A binder for this site on the UPF0235 protein KHX55_00235, from Pseudomonadota, faced a mixed chemical problem: it had to cover aromatic and proline rings on strands and loops while accommodating the basic and acidic side chains beside them. Nothing was assayed; all structures and binding effects were predicted by a model.

Target sequence: MHRVWEKSSRGIILRVRLAPNSSSCRKNGFFVTPEGEEYLKINVISVPEKGKANKELIAYLAKSLKMAKNEFEIISGELDRYKKILVRTDSENAAAQISRWTEEA

Starting binder, a helical minibinder of 93 residues: HRLFEGLGEAGMRKVVQRVMMEVLFGEYGLEPVWENASPNELRVLLRMWKRLADELLEFAKENNPTEEEMKEAIRKLWEEKRAYYERLLREAQ

Predicted structure:
């Protein structure tokens, strides 16, 4: 069982390892860093130009979680495959939805 | 700019490990090695990671490096140690 998110005062922080240049946008399992942080692996179609892949990642998350794109902010790892993404929500239902969605990986 | 300004030891260790990932996973191809490791290989990798991180933390405390200086220190340490750990990994399969 993997936990790739945590609550914060600003919402939910989601940890994602981005893999560009894939055949489809999809969840692709989990990665545990050497220090034990857990990341959800997400594939996107875009080439590895980080601005393009970042936009596609946000669109995929927004669609998957049924939230607006402006609810998502990359707060760490803008230029890195290992990203922390703030999901701006104060809803307990959204936290449960995020938990359920990430566990289906 | 100085990478570690204002950090305590725990914060410094976190930053060291983040930069280790950028270098070792990003430049030296260790990410797939880590991702595909057997249980025995993972034990070697975890011990390796801890030992490298401990040594690099001491370097960071002694030198107060910039990010690029920290990356170069990681490259040098890995080049020095890689033959040993690559052998241990082959033996661990």

Each design made replacements in the reference, meaning the best binder so far, and was compared with it.

## Design 1: Phe25Asn and Glu31Asp

Binder Phe25, in helix 1, rested against target Phe31 and Pro34. Binder Glu31, in helix 2, formed salt bridges with target Arg17 and Arg81 and a hydrogen bond with target Tyr82. Together, Phe25Asn and Glu31Asp were predicted to be strongly affinity-reducing. No reliable binding pose emerged, plausibly because asparagine offered little nonpolar surface and aspartate had less reach.

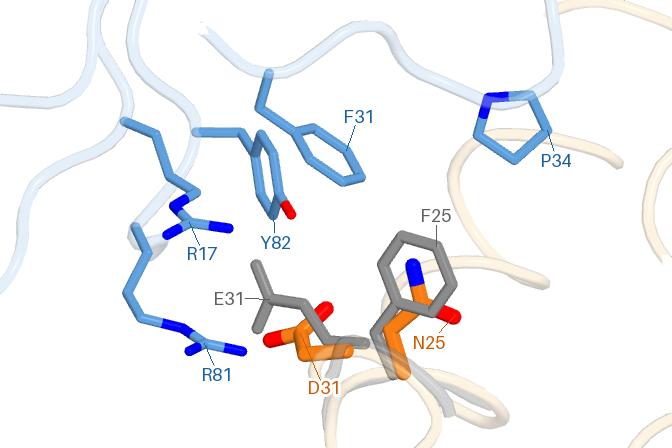
Phe25Asn and Glu31Asp overlaid on the reference pose, with old side chains gray, new ones orange, and target Arg17, Phe31, Pro34, Arg81 and Tyr82 blue. These views use one predicted model apiece and draw its polar contacts as dashes; a bond that most other predictions lack is treated as absent in the text.

## Design 2: Phe25Tyr and Glu35Lys

Phe25Tyr added a hydroxyl to the ring beside target Phe31 and Pro34. Glu35Lys reversed a helix 2 charge that paired with target Arg17 and Lys41. The predicted outcome was a large loss of binding. The binder's placement became uncertain, and repulsion between lysine and those basic residues may have contributed.

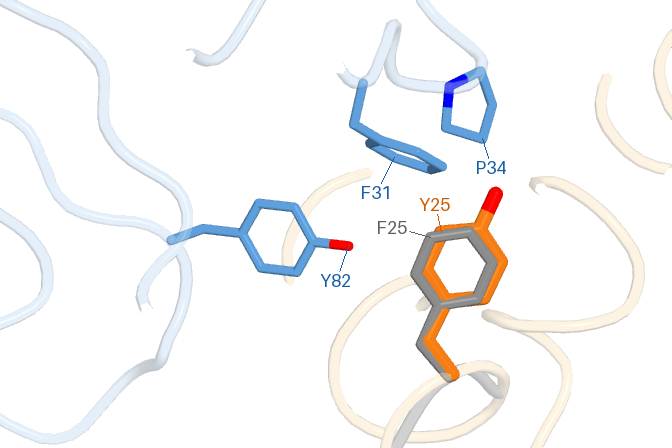
Phe25Tyr overlaid on the reference pose near target Phe31, Pro34 and Tyr82.

## Design 3: Gln17Glu and Glu22Asp

In helix 1, binder Gln17 touched target Glu35, and binder Glu22 lay near the like charge of target Asp80. After Gln17Glu and Glu22Asp, modelled binding moved downward. No dependable complex was found. The pair added one negative charge and kept another near target acids, which probably increased repulsion.

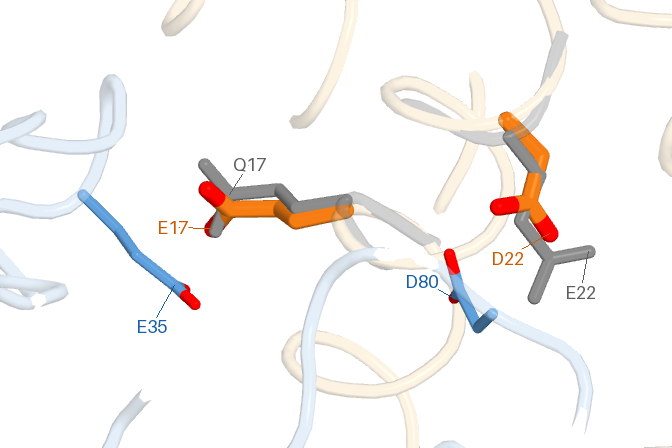
Gln17Glu and Glu22Asp with target Glu35 and Asp80.

## Design 4: Glu22Arg and Glu35Leu

Glu22Arg reversed the charge near target Asp80, while Glu35Leu replaced the acid touching target Arg17, Lys41 and Phe31. This binder was expected to bind far less tightly. Its pose was unresolved. Leucine cannot form salt bridges, a cost that may have outweighed any attraction offered by arginine.

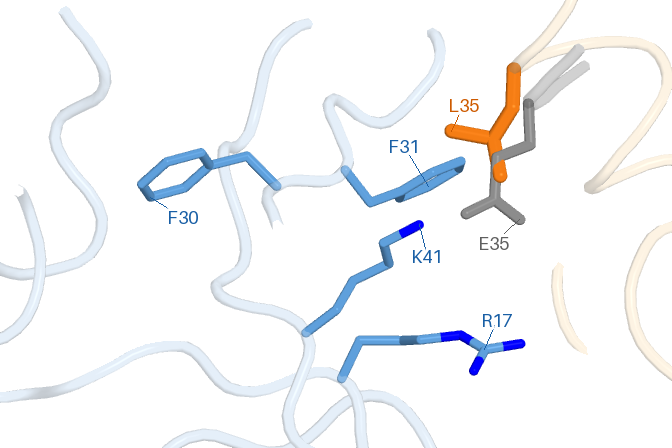
Glu35Leu with target Arg17, Phe30, Phe31 and Lys41.

## Design 5: Glu31Asp and Glu35Asp

Glu31Asp and Glu35Asp shortened the acids facing target Arg17, Arg81 and Lys41 by one methylene each. The binder was predicted to engage the target much less readily and could not be placed with confidence. Since charge was preserved, reach or geometry probably mattered at one or both positions.

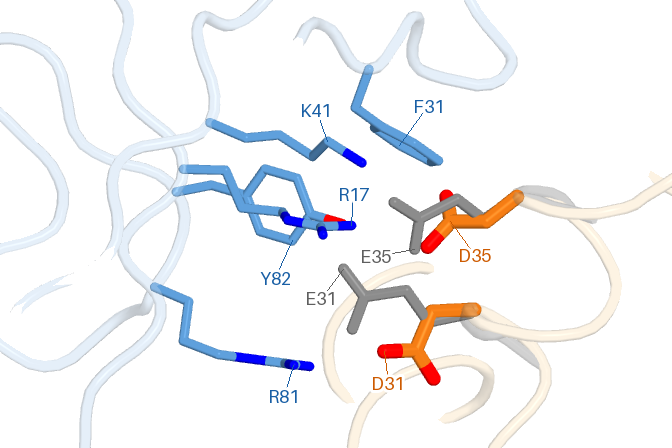
Glu31Asp and Glu35Asp overlaid on the reference pose near target Arg17, Lys41 and Arg81.

## Design 6: Phe25Lys and Glu35Asp

Phe25Lys put a flexible cation where a ring had met target Phe31 and Pro34, and Glu35Asp shortened the partner of target Arg17 and Lys41. The model expected binding to fall sharply. It gave no trustworthy arrangement; lost ring packing, stretched salt bridges or both could have been responsible.

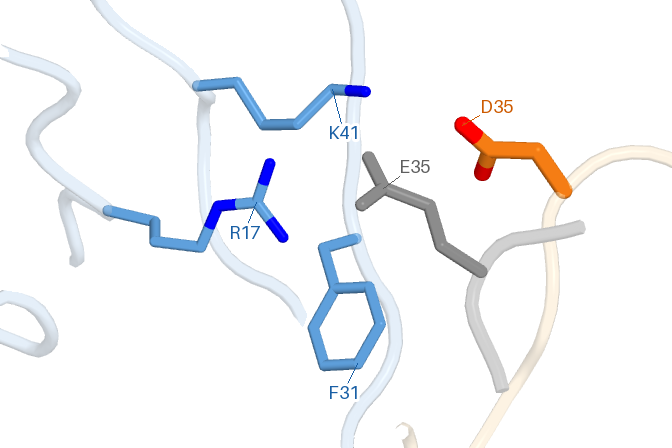
Glu35Asp overlaid on the reference pose near target Arg17, Phe31 and Lys41.

## Design 7: Phe25His and Glu31Met

Phe25His made the ring against target Phe31 and Pro34 smaller and more polar. Glu31Met removed the charge paired with target Arg17 and Arg81. The prediction classed the pair as strongly affinity-reducing. No clear pose remained, perhaps because methionine supplied length without ionic pairing and histidine was harder to bury.

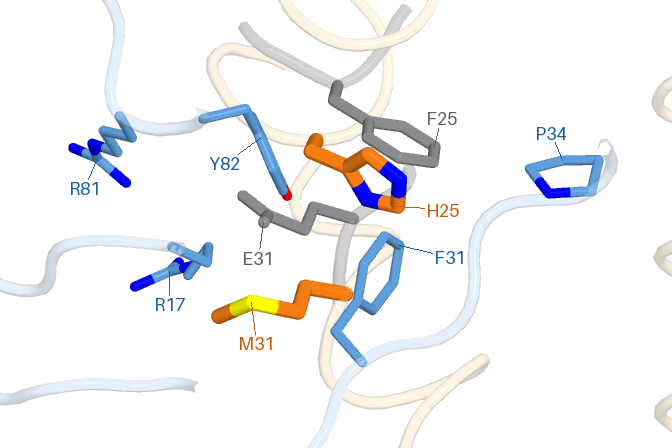
Phe25His and Glu31Met with target Arg17, Phe31, Pro34 and Arg81.

## Design 8: Phe25Val and Glu31Gln

Phe25Val exchanged the ring on target Phe31 and Pro34 for a short branched group, while Glu31Gln neutralized the partner of target Arg17 and Arg81. The computed outcome was a large loss of binding, with no settled pose. Valine probably covered too little surface, and glutamine could offer hydrogen bonds but no salt bridge.

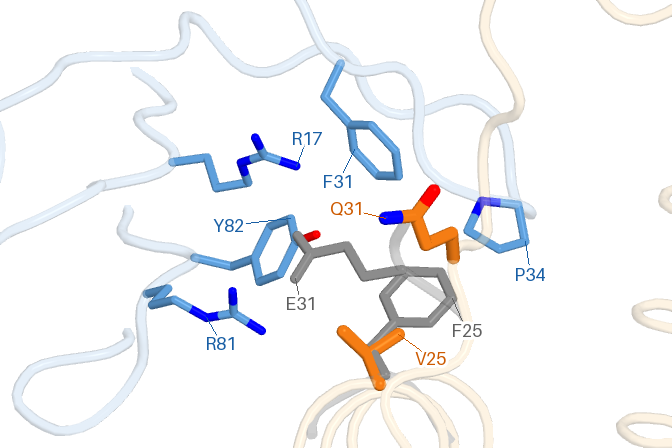
Phe25Val and Glu31Gln overlaid on the reference pose near target Arg17, Phe31, Pro34 and Arg81.

## Design 9: Ala10Glu and Trp34Phe

Ala10Glu changed a helix 1 position without lasting target contact. Trp34Phe trimmed a helix 2 aromatic lying against target Phe31 and Pro34. Modelled binding moved neither up nor down appreciably, so the starting binder remained the reference.

Binder Glu10 found no steady partner, binder Phe34 kept tryptophan's contacts, and binder Leu46 now touched target Pro34. The smaller ring apparently sufficed.

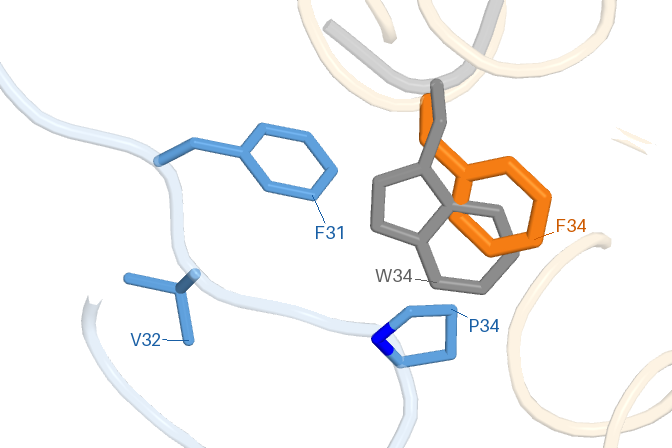
Trp34Phe with target Phe31, Val32 and Pro34.

## Design 10: Phe25Tyr and Glu35Gln

Phe25Tyr again modified the ring beside target Phe31 and Pro34, while Glu35Gln neutralized the acid facing target Arg17 and Lys41. This binder was expected to bind far less tightly, and its position was uncertain. Charge reversal alone therefore seemed an incomplete explanation for design 2: both designs lost the acid and added the hydroxyl.

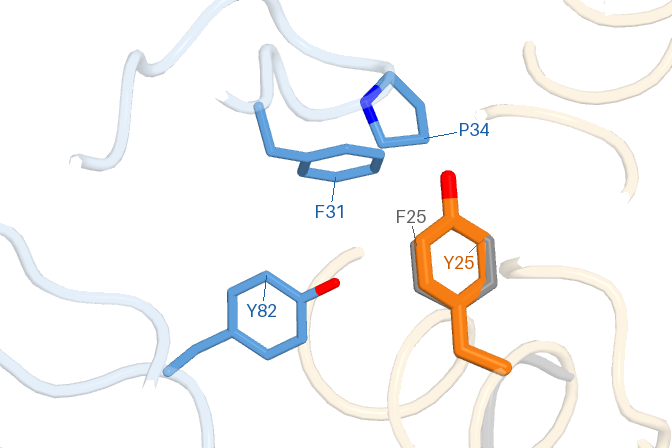
Phe25Tyr overlaid on the reference pose beside target Phe31, Pro34 and Tyr82.

## Design 11: Met21Trp and Trp34Phe

Met21Trp enlarged a helix 1 residue touching target Thr33 and Tyr82, while Trp34Phe again trimmed the aromatic on target Phe31 and Pro34. The binder was predicted to bind more readily, and both replacements entered the reference.

Binder Trp21 kept methionine's contacts, extended to target Pro34 and Glu35, and hydrogen-bonded to that glutamate. Binder Phe34 retained its partners, while binder Glu31, Leu42 and Leu46 gained packing against target Phe31, Val32 and Pro34, respectively. Given design 9, the broad indole and its NH donor at position 21 offered a likely explanation, although the replacements may have cooperated.

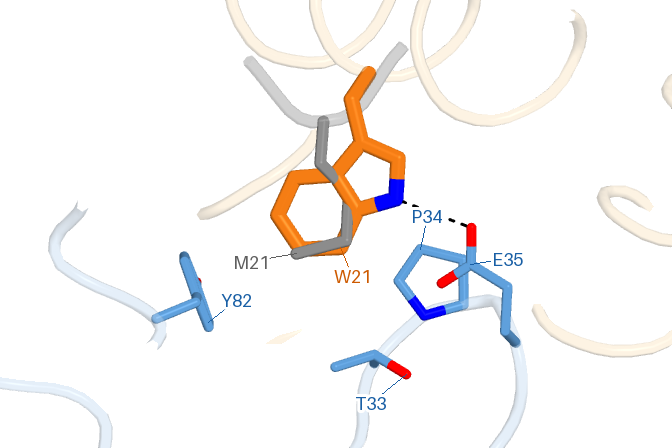
Met21Trp with target Thr33, Pro34, Glu35 and Tyr82.

## Design 12: Gln17Trp and Trp21Tyr

Gln17Trp added bulk beside target Glu35, and Trp21Tyr replaced the indole spanning target Thr33, Pro34, Glu35 and Tyr82. The model expected binding to fall steeply. No convincing pose emerged. Tyrosine may have failed to reproduce the indole's fit, or binder Trp17 may have crowded the target loop.

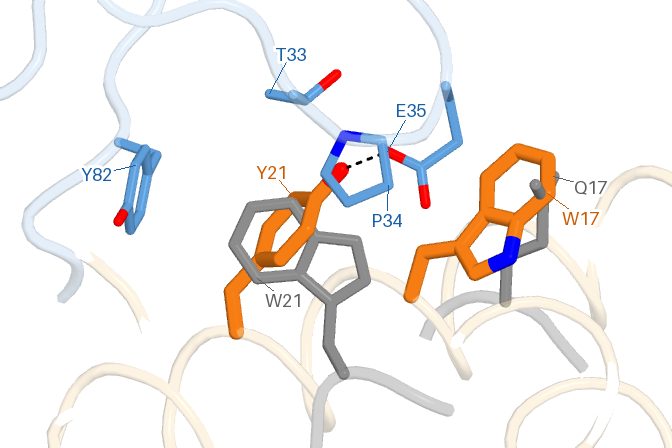
Gln17Trp and Trp21Tyr with target Thr33, Pro34, Glu35 and Tyr82.

## Design 13: Phe25Leu and Phe34Leu

In the reference, binder Phe25 touched target Pro34, and binder Phe34 touched target Phe31 and Pro34. Phe25Leu with Phe34Leu was predicted to be strongly affinity-reducing. The complex became ill-defined, suggesting that hydrophobicity alone was insufficient and that at least one position needed a flat aromatic face.

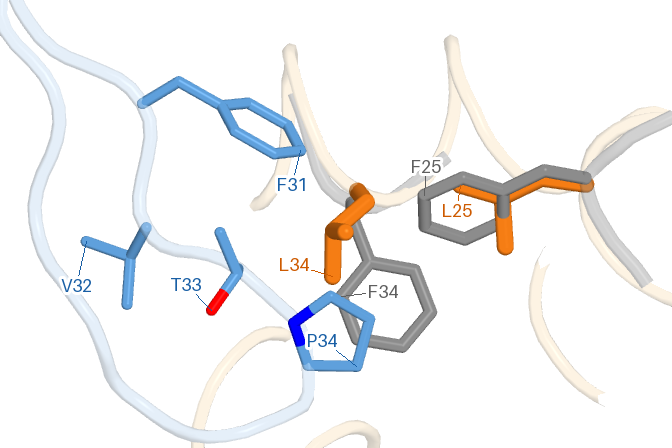
Phe25Leu and Phe34Leu overlaid on the reference pose near target Phe31 and Pro34.

## Design 14: Trp21Met and Leu42Lys

Trp21Met restored methionine in place of the indole bonded to target Glu35. Leu42Lys put a charge at a helix 3 position touching target Val32. The predicted outcome was a loss of binding.

Binder Met21 reached only target Thr33 and Tyr82, and binder Lys42 made no stable contact. The pose shifted: binder Phe34 left target Phe31, and binder Glu35 lost its bridge to target Arg17. Binder Phe25 met target Tyr82, while binder Glu22 pressed against the like-charged target Asp80. Either replacement could have loosened the fit.

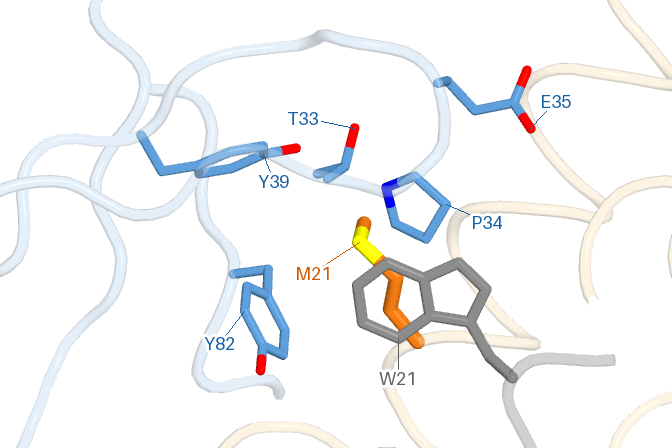
Trp21Met with target Thr33, Pro34, Glu35 and Tyr82.

## Design 15: Leu46Gln and Ala83Glu

Leu46Gln introduced an amide where helix 3 touched target Pro34. Ala83Glu changed a helix 4 position lacking steady target contact. Modelled binding moved upward, and both replacements were carried forward.

Binder Gln46 stayed against target Pro34 and hydrogen-bonded to the backbone of target Thr33, while binder Trp49 gained a hydrogen bond to target Glu35. These bonds plausibly helped, though an indirect effect of binder Glu83, still without a partner, remained possible.

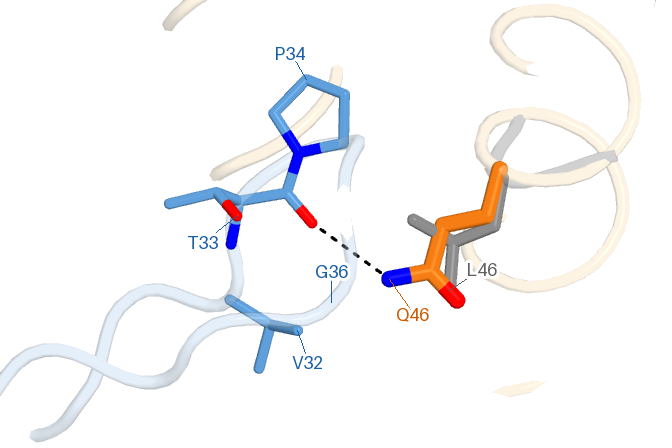
Leu46Gln with target Val32, Thr33, Pro34 and Gly36.

## Design 16: Lys14Glu and Gln17Arg

In helix 1, Lys14Glu reversed a charge with no regular target partner, and Gln17Arg replaced the amide touching target Glu35. The model expected binding to rise, and this design became the reference.

Binder Arg17 lay against target Glu35 without a defined salt bridge, and binder Glu14 made no lasting contact. The contacts thus left the gain unexplained, although general attraction between arginine and the target acid was possible.

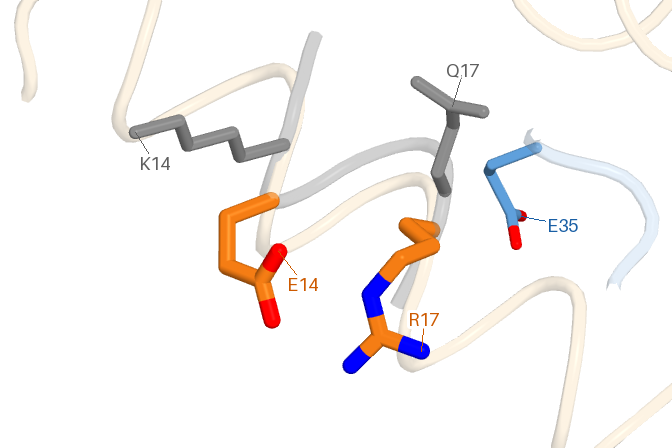
Lys14Glu and Gln17Arg with target Glu35.

## What the predictions favored

Design 16 was the best overall, predicted to bind far better than the start. It carried Lys14Glu, Gln17Arg, Met21Trp, Trp34Phe, Leu46Gln and Ala83Glu.

Final sequence: HRLFEGLGEAGMREVVRRVMWEVLFGEYGLEPVFENASPNELRVLQRMWKRLADELLEFAKENNPTEEEMKEAIRKLWEEKREYYERLLREAQ

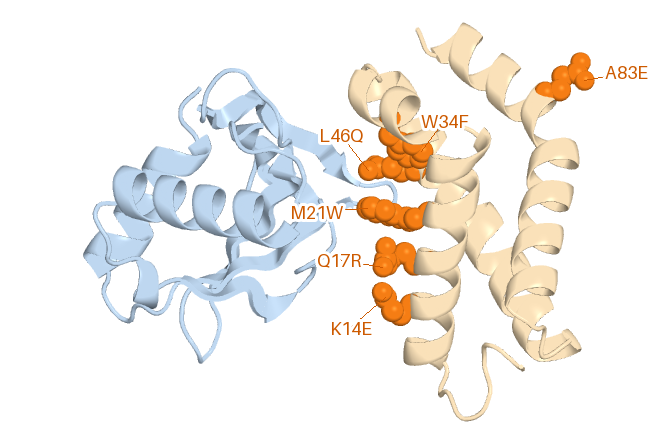
The final complex, with the target pale blue, the binder pale orange and the changed side chains as orange spheres.

The predictions favored glutamates at binder positions 31 and 35, reaching target Arg17, Arg81 and Lys41. Against target Phe31 and Pro34, they favored binder Phe25 and either phenylalanine or tryptophan at binder position 34. Along target Val32 to Glu35, they favored packing combined with hydrogen bonding from binder Trp21, Gln46 and Trp49, flanked by the binder's nonpolar Leu42 and basic Arg17.

Because replacements came in pairs, these individual preferences remained inferences. With that caveat, the predictions argued against shortening, neutralizing or reversing the bridging glutamates, making the central aromatics aliphatic or more polar, and placing an acid beside target Glu35.